# Substitutions in a minibinder against PilT

The target was the twitching motility protein PilT from Peptostreptococcaceae.

Target sequence: MNFIIKEEIPMIRLLLDKAGSGKTKKMIDMANDEIGNLKGELVFIDKDNRHIHDLHRSIRLIPANEYEIDSLSNFSGFLCGIISKDYDIEKIYIDDLNKIVSVNCSNIEPCLEELERISQKYEIEIIISATSENEYDASKYGHYSLLGSKPAMTV

Starting minibinder: MTETERILQVGDVLFENLKDIWDDMTLRKTVAFIRAHFPDLTRPQARKIFRIFDENMDVYQAEQAARQ

Here is the predicted structure of the unmutated complex.
Amino acid sequence: MNFIIKEEIPMIRLLLDKAGSGKTKKMIDMANDEIGNLKGELVFIDKDNRHIHDLHRSIRLIPANEYEIDSLSNFSGFLCGIISKDYDIEKIYIDDLNKIVSVNCSNIEPCLEELERISQKYEIEIIISATSENEYDASKYGHYSLLGSKPAMTV
Amino acid sequence: MTETERILQVGDVLFENLKDIWDDMTLRKTVAFIRAHFPDLTRPQARKIFRIFDENMDVYQAEQAARQ
Repeated sequence: MNFIIKEEIPMIRLLLDKAGSGKTKKMIDMANDEIGNLKGELVFIDKDNRHIHDLHRSIRLIPANEYEIDSLSNFSGFLCGIISKDYDIEKIYIDDLNKIVSVNCSNIEPCLEELERISQKYEIEIIISATSENEYDASKYGHYSLLGSKPAMTV
Repeated sequence: MTETERILQVGDVLFENLKDIWDDMTLRKTVAFIRAHFPDLTRPQARKIFRIFDENMDVYQAEQAARQ
């Protein structure tokens, strides 16, 4: 068999849009659509459990507000804890990141950098949504392979 | 041996042993298989090889289905 080796680095993919734009529905739909194609587990992290009945039953919803998560520091430790306990995690969805870590969208870059380090260290794909408070130039985040513009697997 | 050559070496072993049962394999079982046969590989290294192999198996299985 002639193997093809593409881009080696796991992707952080970011969906950035304003409140009410349908980001959470898109995240849920993507997660549900992936379940048949995964050989490992999918973890969906949201601020609360409002969407538990919208997710496929094999997806593990983690409501961050139940675990005292309100900063990048405690969120990063929490993720590493989850990953260390469960070796079968293939993908992590993080819905509304800036609400989980309590930062404005303008301060989200350090969070994305930390999540990229975690993704690379553990070889886990991380899909993230974030809410912009204002009109925002998504091209500033183009290196995160924004959803709907350039899939991470096309190279 | 380069990283690329190592990935191809491990991928050939995965193909020869797992191609006929790939639909029944999991991430955990594949990583365990890789590390049992190549004990110098770390868990992240084995996970990376898993991703590359899984992508190639998607193509292989699609080609096999098209010939039927």

Every structure and outcome here was computed, and none was measured in a laboratory.

## Trial 1: p.Thr4Glu, p.Asp12Glu and p.Asp54Lys

With p.Thr4Glu, p.Asp12Glu and p.Asp54Lys, the binder scored far above the start and became the working design. Its Asp54, in helix 3, had sat near the like charge of target Glu90. Lysine formed a salt bridge there, hydrogen-bonded to the target's Asn37 backbone and lay against its Lys39. In helix 1, binder Glu4 settled onto target Ile5, while position 12 still only grazed target Phe3. Turning repulsion into attraction plausibly helped, although the substitutions were not separated.

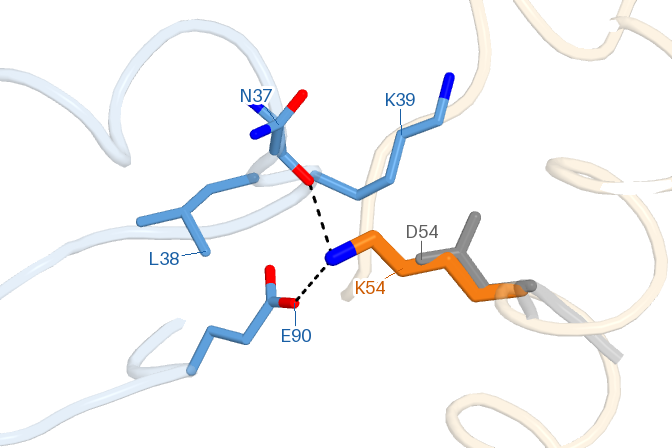
The binder's p.Asp54Lys, with the old side chain gray, the new one orange, and target Asn37, Leu38, Lys39 and Glu90 blue. Only one of the repeated predictions is pictured each time, with dashes for its possible hydrogen bonds; only those that persist from model to model count as bonds in the text.

## Trial 2: p.Gly11Met

The helix 1 substitution p.Gly11Met scored about level with the working design and was not kept. Methionine rested on target Phe3, which glycine had hardly reached. Binder Phe15 also gained that ring, but binder Leu8 lost it, suggesting an exchange of contacts with little net benefit.

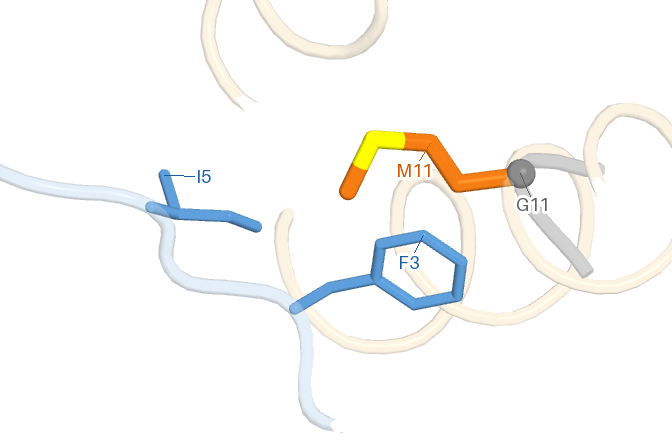
The binder's p.Gly11Met beside target Phe3 and Ile5.

## Trial 3: p.Trp22Glu

After p.Trp22Glu, the design was predicted to bind far worse. This loop tryptophan had leaned on target Lys39 and hydrogen-bonded to it through the binder backbone. Glutamate might seem a natural partner for lysine, yet the variant could not be placed reliably. Perhaps the broad ring mattered more than opposite charge.

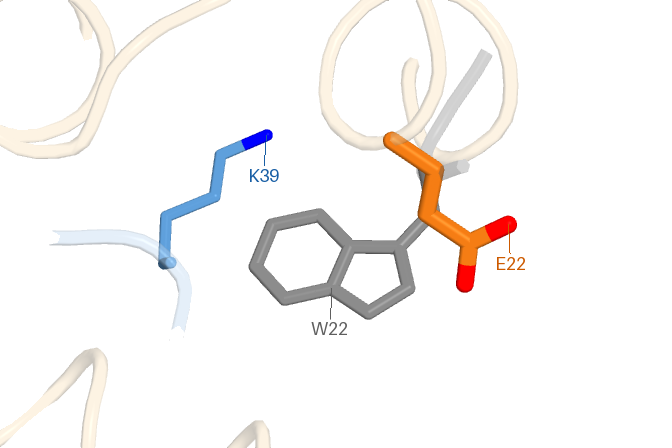
The binder's p.Trp22Glu with target Lys39.

## Trial 4: p.Arg28Ser, p.Phe38Tyr and p.Lys54Ser

The modelled interface deteriorated with p.Arg28Ser, p.Phe38Tyr and p.Lys54Ser. Binder Ser28, in helix 2, added a hydrogen bond to target Asp88, and loop position 38 still lacked a steady partner. Binder Ser54, however, lost the lysine's links to target Asn37, Lys39 and Glu90, probably because it was short and uncharged.

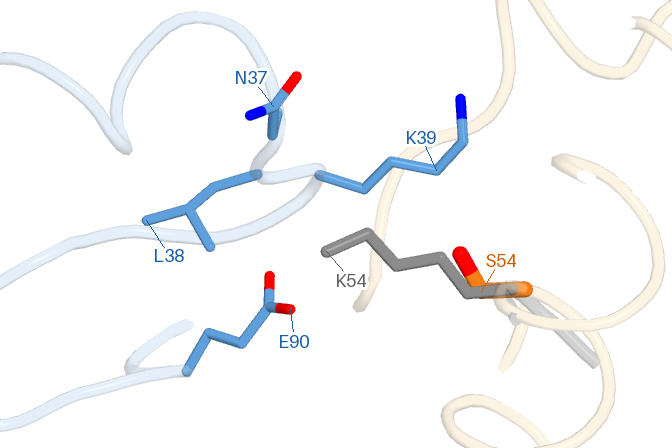
The binder's p.Lys54Ser with target Asn37, Lys39 and Glu90.

## Trial 5: p.Glu4Asp, p.Phe15Ile and p.Lys54Leu

Combining p.Glu4Asp, p.Phe15Ile and p.Lys54Leu was expected to give a much weaker binder. The helix 1 substitutions shrank side chains that had touched target Ile5 and Met1, while leucine removed the charge facing target Glu90. No dependable arrangement emerged, so their separate effects remained unknown.

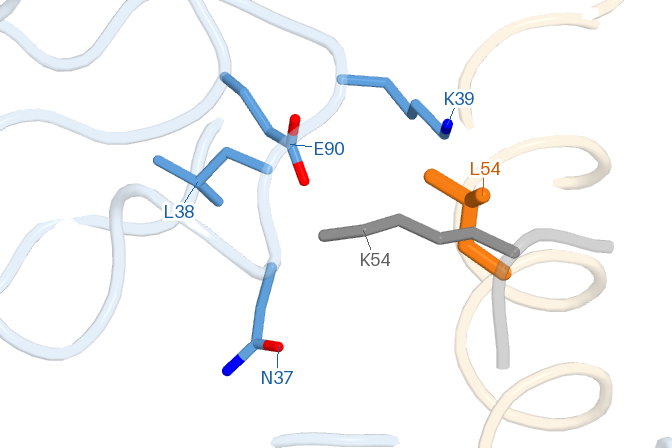
The binder's p.Lys54Leu with target Asn37, Lys39 and Glu90.

## Trial 6: p.Glu4Arg, p.Arg47Met and p.Phe53Arg

Together, p.Glu4Arg, p.Arg47Met and p.Phe53Arg scored far below the working design. From helix 3, binder Arg47 had hydrogen-bonded to the target backbone at Tyr87, Ile89, Tyr122 and Glu123. Methionine, with no side-chain donors, merely rested against that Glu123. Binder Arg53 stayed on target Phe3, but Arg4 let go of target Ile5, and the salt bridge from binder Lys54 also vanished.

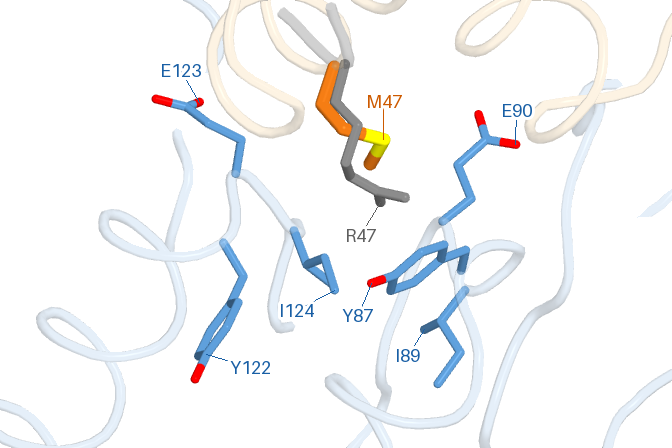
The binder's p.Arg47Met among target Tyr87, Ile89, Tyr122 and Glu123.

## Trial 7: p.Leu27Asp, p.Phe53Arg and p.Asn56Arg

A design carrying p.Leu27Asp, p.Phe53Arg and p.Asn56Arg was predicted to bind much worse. Binder Leu27, in helix 2, had lain against target Asp88 and Glu90, where aspartate might be repelled. Binder Phe53 and Asn56 had met target Phe3, an oily neighbour for new charges. The variant's placement was too uncertain to check either idea.

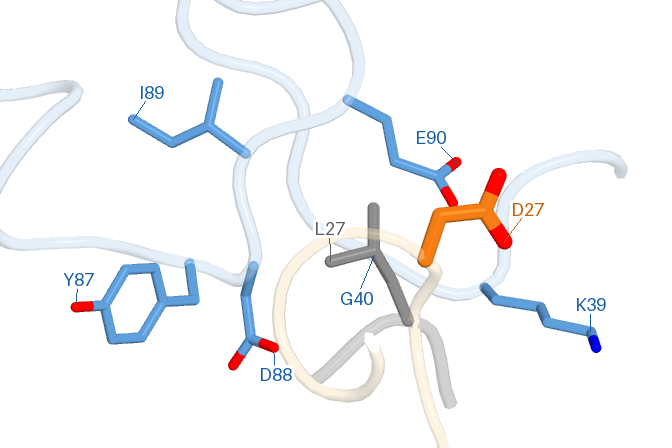
The binder's p.Leu27Asp with target Lys39, Asp88 and Glu90.

## Trial 8: p.Lys54Tyr

On its own, p.Lys54Tyr scored far below the working design, and no trustworthy complex was obtained. This trial isolated the binder's lysine. A bulky, neutral ring presumably could not replace a flexible, charged chain that reached both target Glu90 and the target's Asn37 backbone.

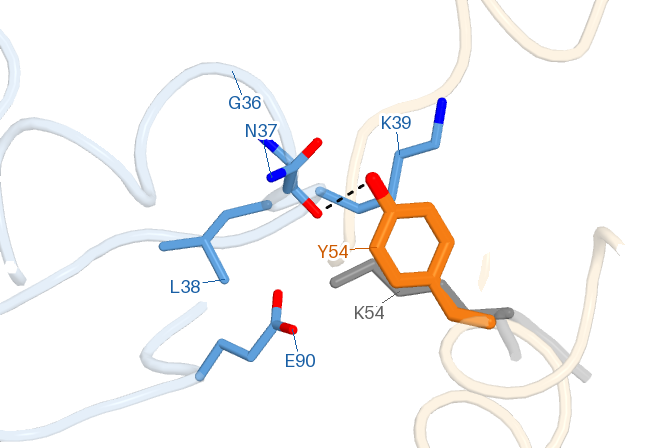
The binder's p.Lys54Tyr with target Asn37, Lys39 and Glu90.

## Trial 9: p.Asp58Asn

The modelled interface improved with p.Asp58Asn, which joined the working design. One turn along helix 3 from binder Lys54, the aspartate had made no lasting contact, whereas asparagine hydrogen-bonded to target Asn37. An amide can donate as well as accept hydrogen bonds, which probably suited this neutral, polar partner.

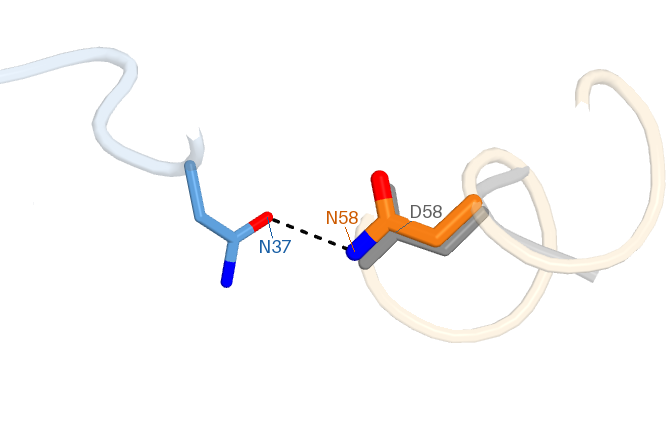
The binder's p.Asp58Asn beside target Asn37.

## Trial 10: p.Leu27Lys

A far weaker binder was expected from p.Leu27Lys. Lysine kept the backbone hydrogen bond to target Lys39, but its side chain left that residue and bonded to the backbone of target Ile89. Meanwhile, binder Arg47 lost its bonds to target Tyr87, Ile89 and Glu123. The new positive charge seemed to compete with the arginine for the same site.

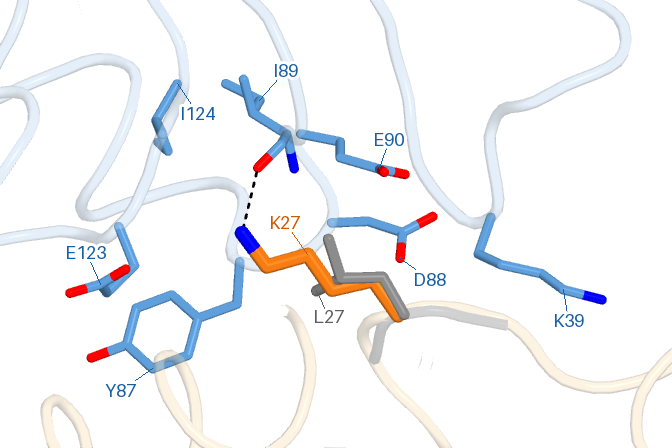
The binder's p.Leu27Lys among target Lys39, Asp88, Ile89 and Glu90.

## Trial 11: p.Gly11Met, p.Lys54Arg and p.Ala66Arg

With p.Gly11Met, p.Lys54Arg and p.Ala66Arg, the modelled interface deteriorated sharply. Binder Arg54 preserved the salt bridge to target Glu90 but lost target Asn37. Binder Met11, about neutral when tried earlier, again covered target Phe3, and Arg66 in helix 3 found no steady partner. Charge alone may therefore have been insufficient at position 54, though arginine was never tried singly.

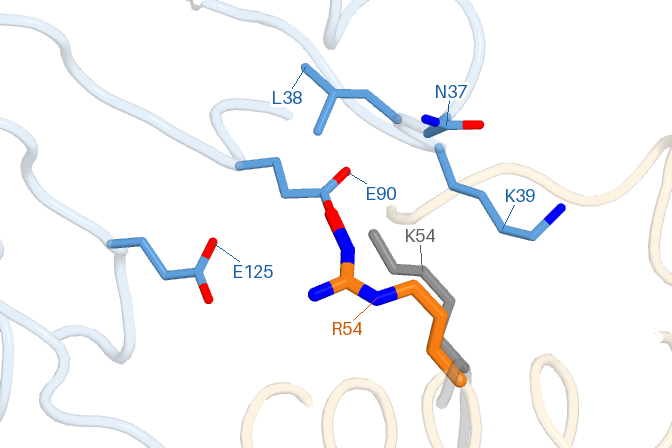
The binder's p.Lys54Arg with target Asn37, Glu90 and Glu125.

## Trial 12: p.Glu4Tyr

Predicted binding was essentially unchanged by p.Glu4Tyr, so the working design retained glutamate. Both side chains lay against target Ile5, suggesting that this contact did not need a negative charge.

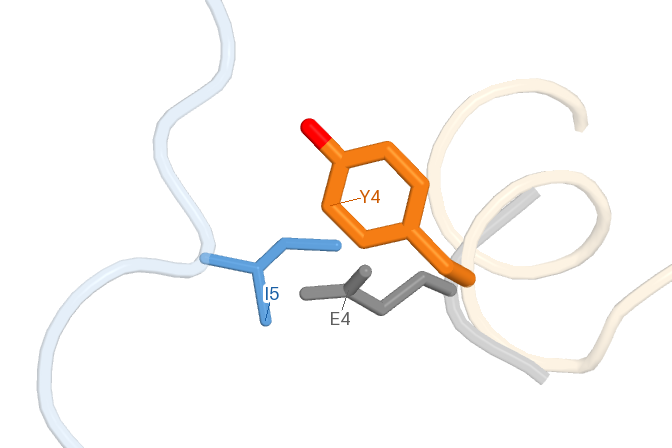
The binder's p.Glu4Tyr beside target Ile5.

## Trial 13: p.Gly11Leu, p.Leu27Ile and p.Arg47Tyr

The combination of p.Gly11Leu, p.Leu27Ile and p.Arg47Tyr scored far below the working design. Binder Leu11 reached target Phe3 and Ile5, and binder Ile27 preserved the former leucine's contacts. Binder Tyr47 still touched target Ile124 but made none of the arginine's hydrogen bonds, the likeliest cost among these substitutions.

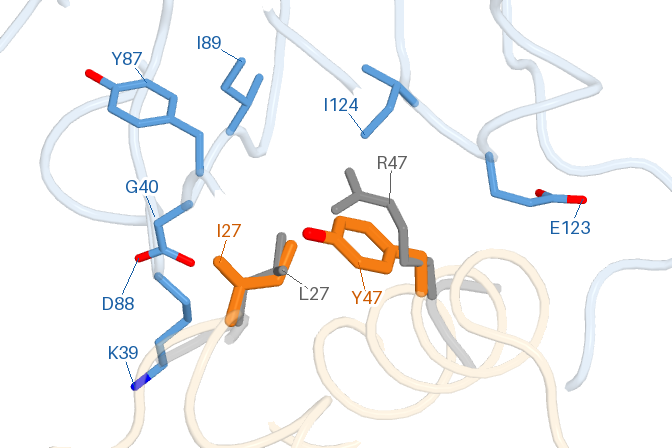
The binder's p.Leu27Ile and p.Arg47Tyr with target Lys39, Asp88, Glu123 and Ile124.

## Trial 14: p.Pro39Gly, p.Pro44Leu and p.Lys54Ser

Given p.Pro39Gly, p.Pro44Leu and p.Lys54Ser, the design was predicted to bind far worse. Its loop position 39 stayed without a steady contact, and its Leu44 met target Tyr122 as proline had. Binder Ser54 only brushed target Asn37 and Glu90, bonding to neither. Removing the rigid prolines may also have loosened the binder.

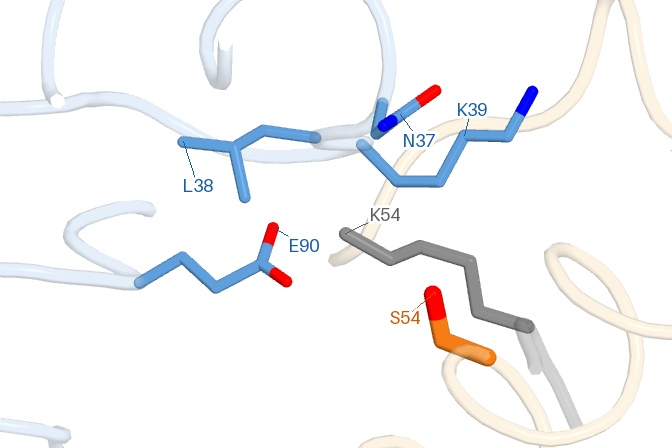
The binder's p.Lys54Ser with target Asn37, Leu38, Lys39 and Glu90.

## Trial 15: p.Pro44Thr, p.Arg47Lys and p.Lys54Ser

The modelled interface deteriorated greatly under p.Pro44Thr, p.Arg47Lys and p.Lys54Ser, all in helix 3. Binder Lys47 held the target backbone at Ile89 and Tyr122 but not at Tyr87 or Glu123, perhaps because an amine spans less than arginine's forked tip. Binder Thr44 left target Tyr122 and binder Ser54 disengaged, so no single cause could be assigned.

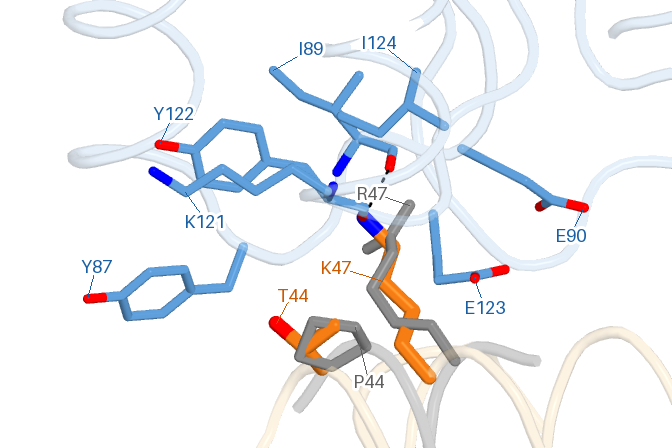
The binder's p.Arg47Lys and p.Pro44Thr among target Tyr87, Ile89, Lys121, Tyr122 and Glu123.

## Trial 16: p.Phe15Val

The single substitution p.Phe15Val was expected to make a much weaker binder. Valine still touched target Met1 and added target Phe3, so its own contacts did not explain the result. Elsewhere, binder Glu4, Ile52 and Asn56 lost target Ile5, Phe3 and Met1, respectively. The larger ring may have supported the surrounding packing.

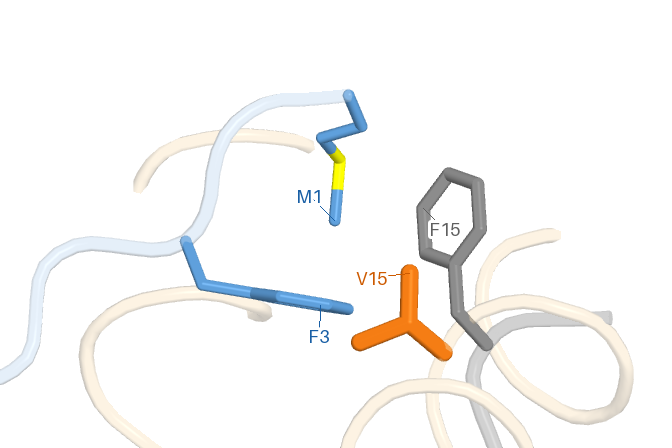
The binder's p.Phe15Val beside target Met1 and Phe3.

## Trial 17: p.Asp23Asn

In a binder loop, p.Asp23Asn scored on a par with the working design and was not carried forward. Either side chain only skimmed target Lys39, which probably left the charge little to do.

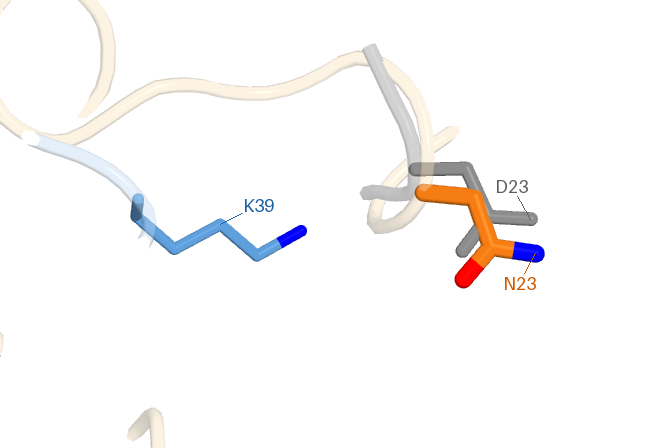
The binder's p.Asp23Asn beside target Lys39.

## Trial 18: p.Glu4Val, p.Arg28Asp and p.Lys54Asn

The variant with p.Glu4Val, p.Arg28Asp and p.Lys54Asn was predicted to bind worse. Binder Val4 scarcely reached target Ile5, while binder Asp28 kept its backbone's hydrogen bond to target Asp88. Binder Asn54 retained the bond to the target's Asn37 backbone but lost the salt bridge, the reverse of arginine in trial 11. Both mixed trials hinted that position 54 needed the two interactions together.

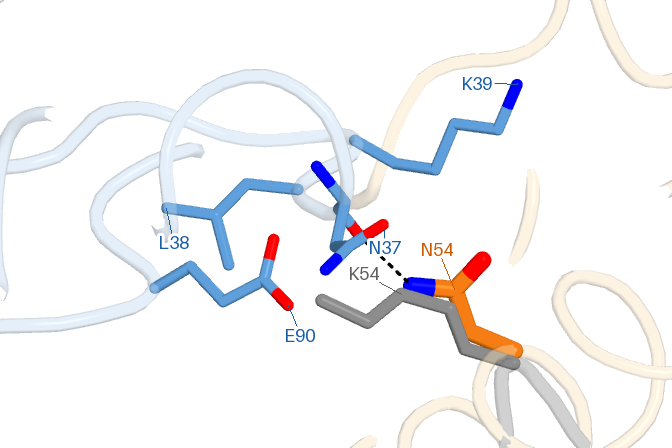
The binder's p.Lys54Asn with target Asn37, Lys39 and Glu90.

## The final design and what the predictions favored

The best design came from trial 9 and carried p.Thr4Glu, p.Asp12Glu, p.Asp54Lys and p.Asp58Asn. It scored far above the start, with a confidently predicted interface.

Final sequence: MTEEERILQVGEVLFENLKDIWDDMTLRKTVAFIRAHFPDLTRPQARKIFRIFKENMNVYQAEQAARQ

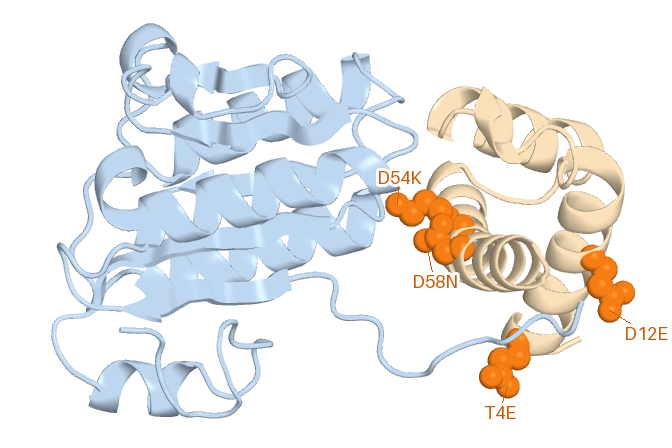
The whole final complex, with the target pale blue, the binder pale orange and the substituted side chains as orange spheres.

The predictions favored well-placed hydrogen-bond donors along binder helix 3: arginine at 47 for the target backbone, lysine at 54 for target Glu90 and Asn37, and asparagine at 58 for that same Asn37. They also favored large nonpolar surfaces, with binder Phe15 on target Met1, and binder Trp22 and Leu27 on target Lys39. Binder Ile7, Leu8, Ile52, Phe53 and Asn56 covered the target's hydrophobic N-terminal stretch, though none was varied alone.

Binder positions 4, 11 and 23 tolerated tyrosine, methionine and asparagine, respectively, without gain. The changes to avoid, by these predictions, were trading the rings at 15 or 22 for smaller side chains, putting a charge at 27, and replacing Lys54. Replacing Arg47 also looked costly, even with lysine, although it was only tried alongside other substitutions.